The target is dTTP/UTP pyrophosphatase from Gammaproteobacteria.

Target sequence: MANLILASSSARRKELLEQVGLSFDIFSPDVDESVRADESIDAYVKRLAEAKAQAVLTQCPNATVIAADTSLSLDGQIIGKPESKQHAFEIWTALSGRQHHVFSGVCVANAKQVKSRVVTTVVYLQHLSHADMEKYWATGEPVGKAGGYAIQGYAAQFIPAITGSYSNVVGLPLYETLQLLAEFQN

Starting minibinder sequence: SERERRIRELRRRIRELFAELAARAAAVSPELAAQHPAPTAEDATLEEFLDTQDFLLDRFAPRHPEFRREQQALFQEIGDALMEFIEALQ

The structures and binding effects described here, however plausible, are computed rather than measured.

The first design swaps binder residues D54→H and I86→M, and is predicted to be a large setback. In the parent sequence, D54 forms salt bridges with target R12 and K145, while I86 grazes target V143. The variant cannot be placed reliably, but losing an acid between basic residues is the likelier cause. The starting design remains the parent sequence.

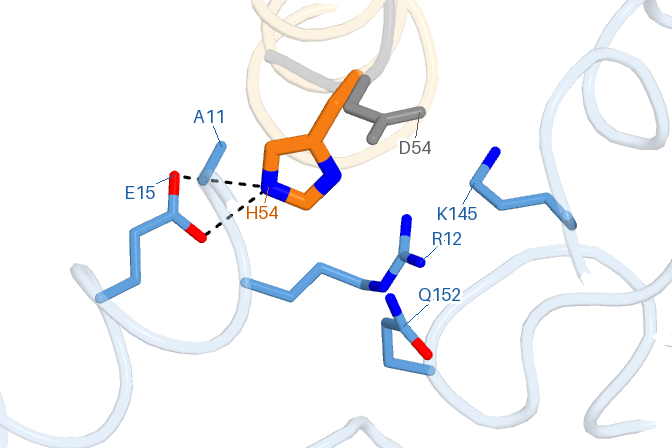
D54→H near target R12 and K145, with the old side chain gray, the new one orange and target residues blue. Here and below, any dashes link polar atoms that lie close in one sampled model; the text counts only contacts that most of the models share.

The L57→N, R59→N design is expected to bind less tightly than the parent sequence and is dropped. L57 lies against target G140 and E141, and R59 pairs with target E15. The new contacts are uncertain, though asparagine supplies neither leucine's nonpolar surface nor arginine's charge.

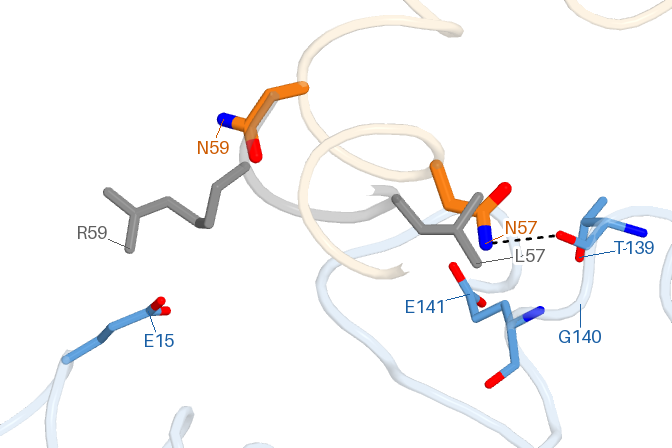
L57→N and R59→N near target E15, G140 and E141.

Introduced into the parent sequence, E47→N and R68→L produce no net change in predicted binding. Binder position 47 loses its hydrogen bond to target S9, and position 68 shifts from target T139 to Y154. Binder Q76 gains a backbone hydrogen bond to target A138 as some packing elsewhere loosens, so the changes may cancel. Neither swap is kept.

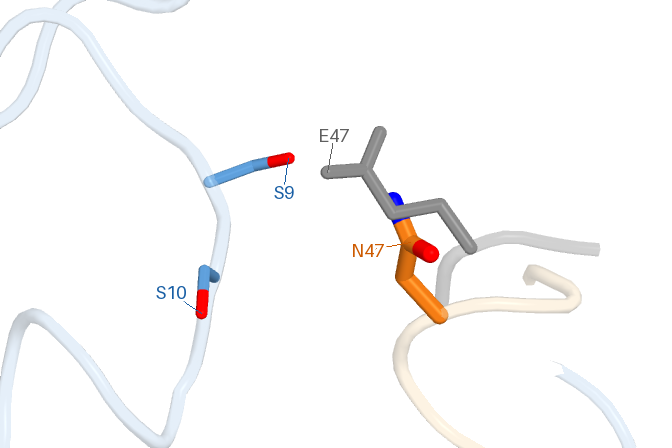
E47→N near target S9 and S10.

Computed against the parent sequence, Q53→K with Q76→D is flat for binding. K53 keeps glutamine's hydrogen bond to the backbone of target G140 and adds those of E141 and V143, but approaches the like charge of target K145. That repulsion, and position 76's lost contact with target A138, may offset the new bonds. The parent sequence stands.

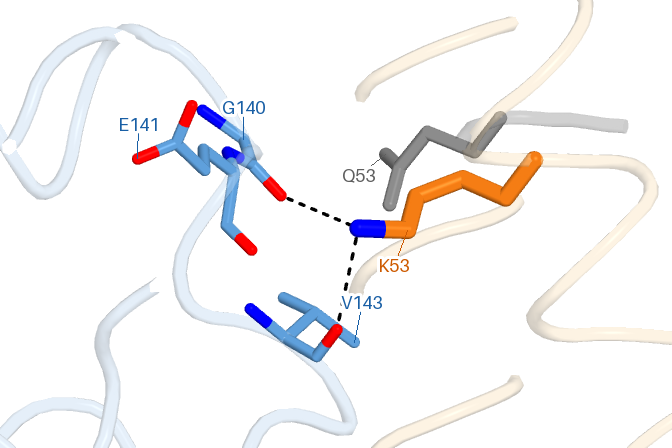
Q53→K near target G140, E141 and V143.

E47→D with M83→I is a predicted setback and is not kept. E47 hydrogen-bonds to target S9, and M83 nestles among target P82, E83, S84, W137 and V143. No dependable structure emerges, but aspartate may be too short, or branched isoleucine may fit less well than flexible methionine.

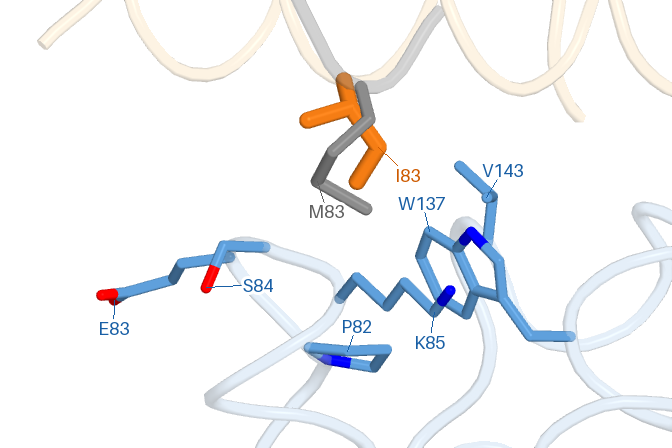
M83→I near target P82, W137 and V143.

The D54→Q, M83→Y design is modelled as binding far less tightly than the parent sequence, which stays. Glutamine removes the charge facing target R12 and K145, while tyrosine may crowd methionine's site beside target W137. With the binding mode unresolved, either could be responsible.

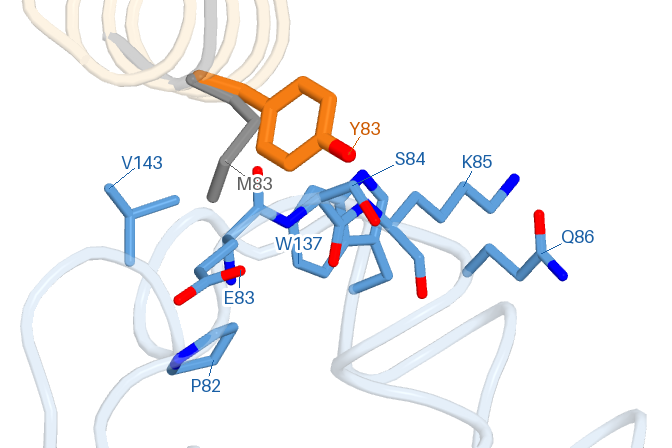
M83→Y laid onto the parent pose, near target P82, W137 and V143.

In the parent sequence, L50→H and D58→H produce a large loss in predicted binding and are discarded. L50 covers target V143 and G144, and D58 sits near the like charge of target E141. Removing that repulsion should help, so suspicion falls on a polar ring replacing leucine, although the new contacts are unknown.

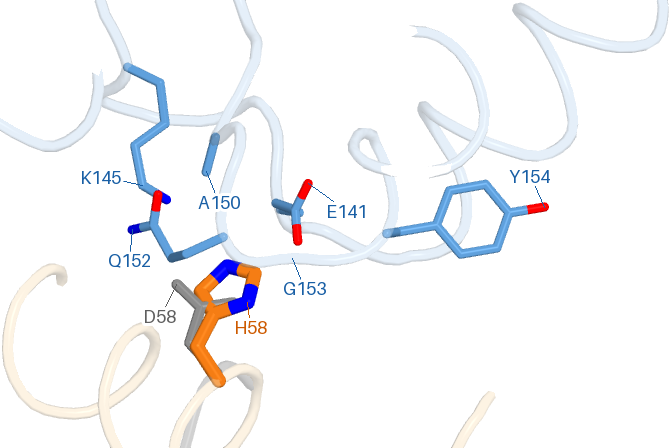
D58→H laid onto the parent pose, near target E141, K145 and Q152.

For E47→F with M83→Y, the computed outcome is strongly negative, and the parent sequence is retained. Phenylalanine's side chain cannot make glutamate's hydrogen bond to target S9, and tyrosine again puts a rigid ring where methionine meets target P82, W137 and V143. The variant finds no clear position, and the effects cannot be separated.

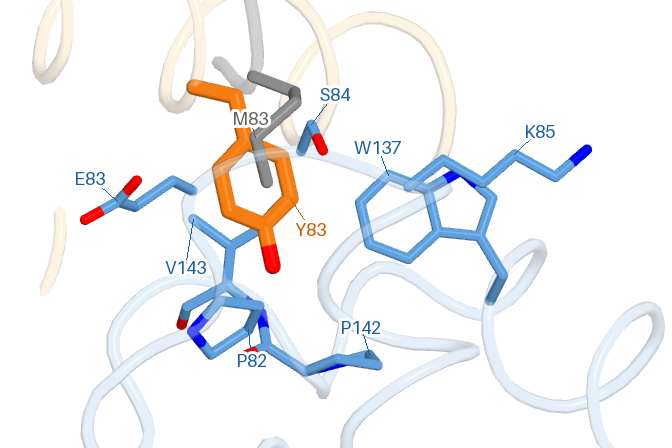
M83→Y near target P82, W137, P142 and V143.

Q72→H with Q76→I is predicted to be a major setback and goes no further. Both glutamines meet target A138, Q72 by hydrogen-bonding to its backbone and Q76 by packing. The variant docks ambiguously, perhaps because histidine cannot reproduce that bond or isoleucine fits poorly against the alanine.

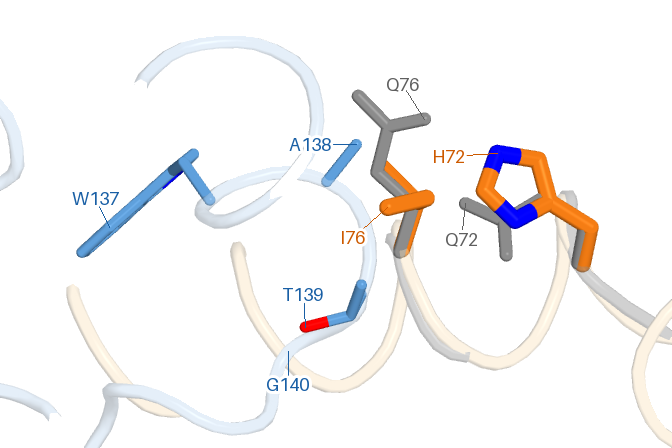
Q72→H and Q76→I laid onto the parent pose, near target A138 and T139.

The E47→I, Q76→F design is expected to bind much more weakly than the parent sequence and is set aside. Hydrophobic groups replace the polar side chains that meet target S9 and A138, and their placement is unclear. Since designs carrying N47 or D76 hold level, the added nonpolar bulk may matter more than the lost contacts.

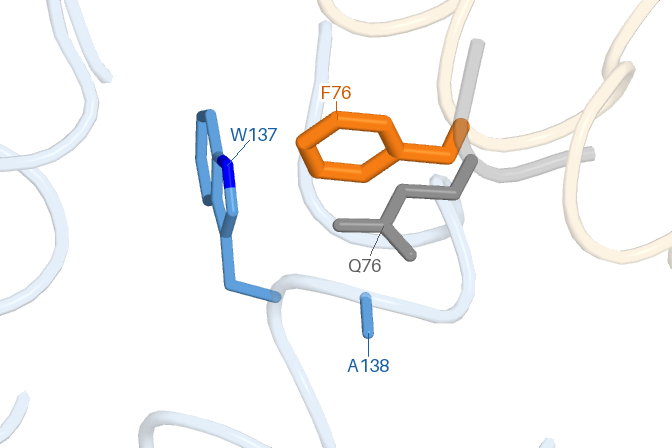
Q76→F near target W137 and A138.

Added to the parent sequence, Q76→N and I86→K cause a steep fall in predicted binding, and neither is kept. Asparagine shortens the side chain resting on target A138, while lysine brings a charge to a position that skims nonpolar target V143. That mismatch is a plausible cause, but no reliable structure confirms it.

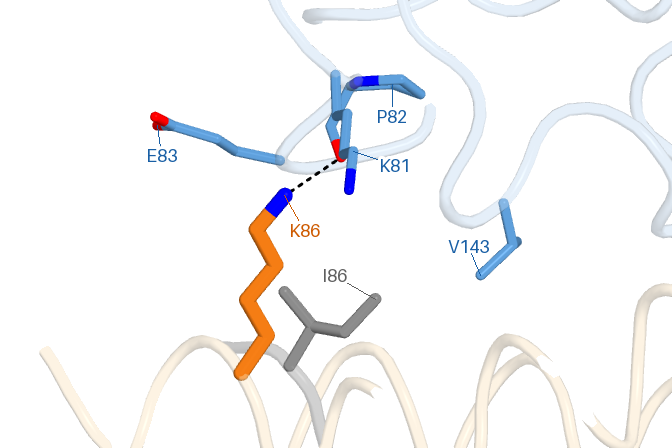
I86→K near target K81, P82 and V143.

Computed against the parent sequence, M83→V with I86→H is strongly negative for binding and is dropped. Valine is probably too short to span methionine's site from target P82 to W137, and histidine adds polarity beside target V143. How the variant sits on the target is undetermined.

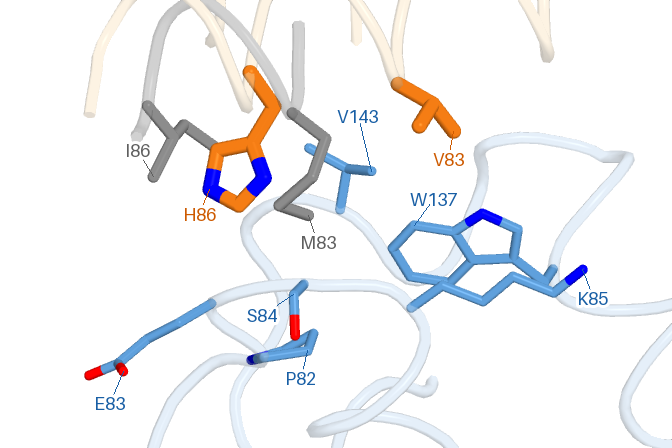
M83→V and I86→H near target P82, W137 and V143.

D54→K with D80→L is a large predicted setback, leaving the parent sequence unchanged. D80 only brushes target W137, whereas D54 pairs with target R12 and K145. The new arrangement is uncertain, but lysine would turn that attraction into repulsion, making it the stronger suspect.

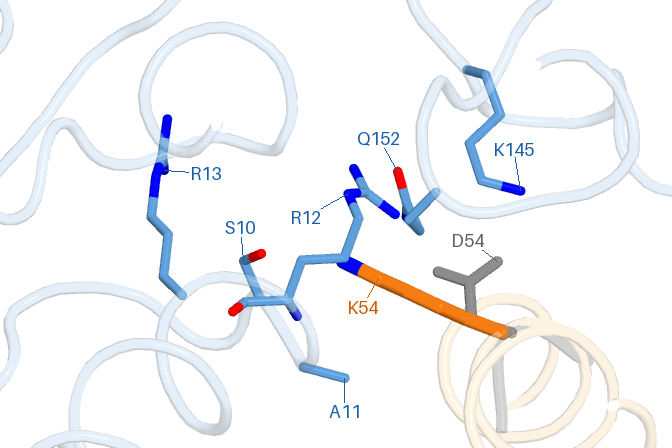
D54→K laid onto the parent pose, near target R12 and K145.

The L57→K, D58→R design is modelled as binding far less tightly than the parent sequence and is rejected. L57 rests on target G140 and E141, and D58 lies close to E141, so positive charges might seem suitable. However, they may repel nearby target K145, or leucine's packing may be missed. The variant yields no trustworthy contacts to settle this.

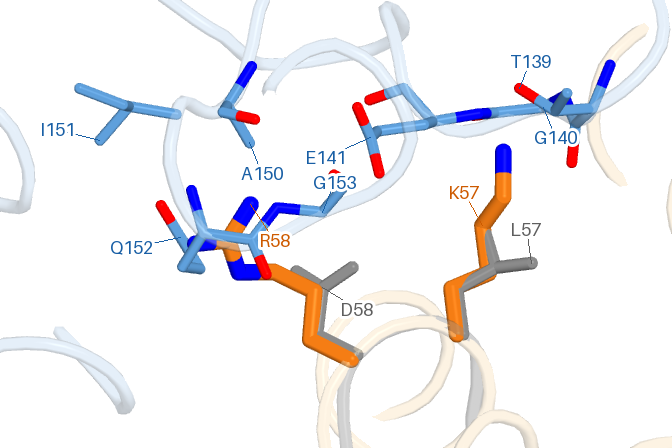
D58→R and L57→K laid onto the parent pose, near target G140, E141 and Q152.

Introduced into the parent sequence, R68→V and M83→A produce a large loss in predicted binding and are not retained. R68 lies against target T139, and M83 occupies the site around target W137 and V143. The variant's placement is unresolved, but because a design carrying L68 holds level, truncating methionine seems the costlier swap.

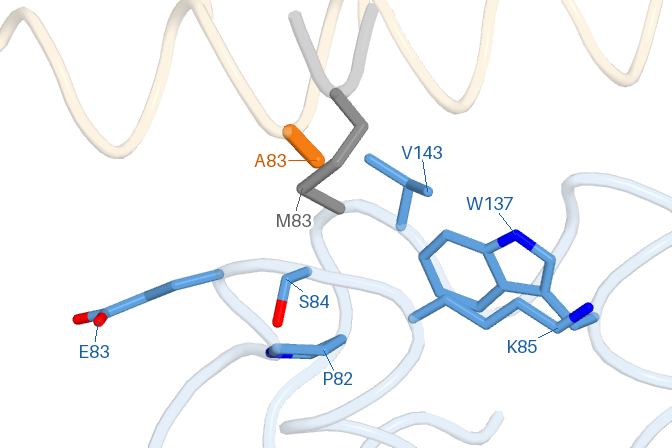
M83→A near target P82, S84, W137 and V143.

For Q53→H with D58→Y, the computed outcome is strongly positive, and this design becomes the parent sequence. Where D58 faces the like charge of target E141, Y58 hydrogen-bonds to it and lays its ring against target E141, K145, Q152 and G153. H53 trades a hydrogen bond to target G140 for packing. Elsewhere, binder R68 gains a bond to the backbone of target T139, while binder L50 and L57 lose some contact. Relieved repulsion and broader packing make tyrosine the likelier contributor, though neither swap is tested alone.

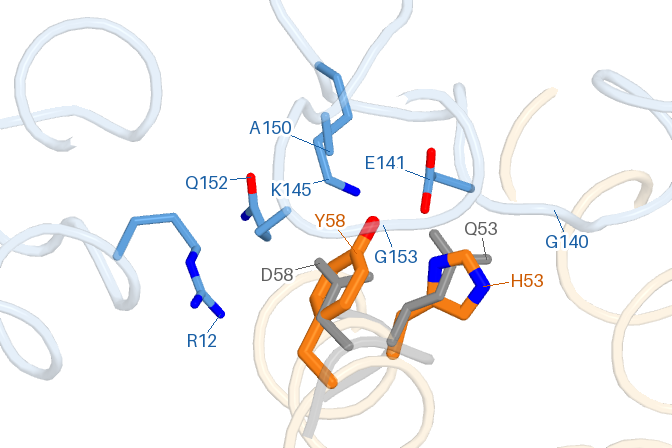
D58→Y and Q53→H near target G140, E141, K145 and Q152.

D54→E with F75→Y is a predicted improvement on the new parent sequence, and both swaps are kept. In that parent, D54 pairs only with target K145, whereas E54 reaches both R12 and K145, presumably through its extra length. Position 75 stays in marginal contact with target T139 and G140. Binder H53 gains a hydrogen bond to the backbone of target G140, and binder L50 loses its packing against target G144. The contacts point to glutamate, but its effect is not isolated.

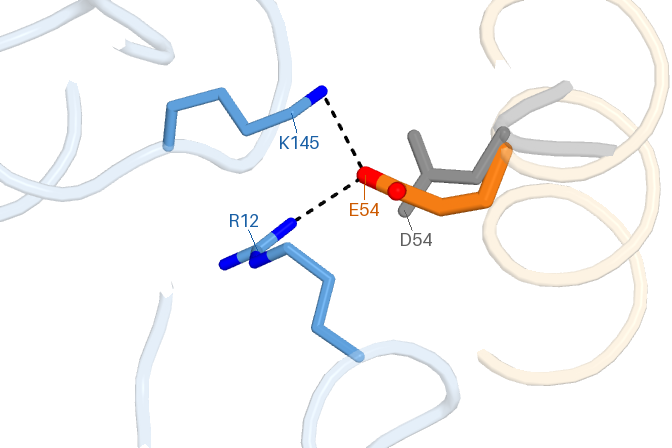
D54→E near target R12 and K145.

The best design carries Q53→H, D54→E, D58→Y and F75→Y. It is predicted to bind far better than the starting design, and its interface is modelled with confidence.

Final sequence: SERERRIRELRRRIRELFAELAARAAAVSPELAAQHPAPTAEDATLEEFLDTHEFLLYRFAPRHPEFRREQQALYQEIGDALMEFIEALQ

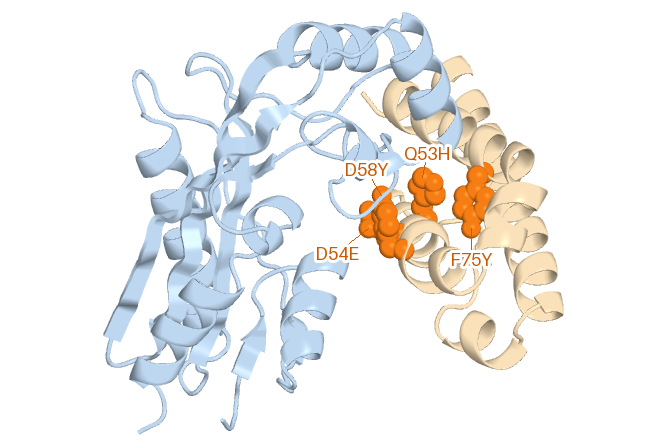
The final complex, with the target pale blue, the binder pale orange and side chains that differ from the start as orange spheres.

The predictions favor an interface carried by the binder's third and fourth helices. Its main features appear to be an acid at binder position 54, preferably glutamate, for target R12 and K145; tyrosine at 58 against target E141, K145 and Q152; and flexible methionine at 83 among target P82, W137 and V143. In support, binder H53, R68 and Q72 hydrogen-bond to the target backbone at G140, T139 and A138, respectively, while binder L57 offers nonpolar surface to target E141 and binder R59 pairs with target E15. Positions 47, 53, 68 and 76 tolerate some variation.

The predictions disfavor designs that remove or reverse the charge at 54, put short, branched or aromatic residues at 83, replace the leucines at 50 or 57 with polar residues, or place bulky hydrophobic groups at 47 or 76. Because the swaps all come in pairs, each of these preferences remains an inference.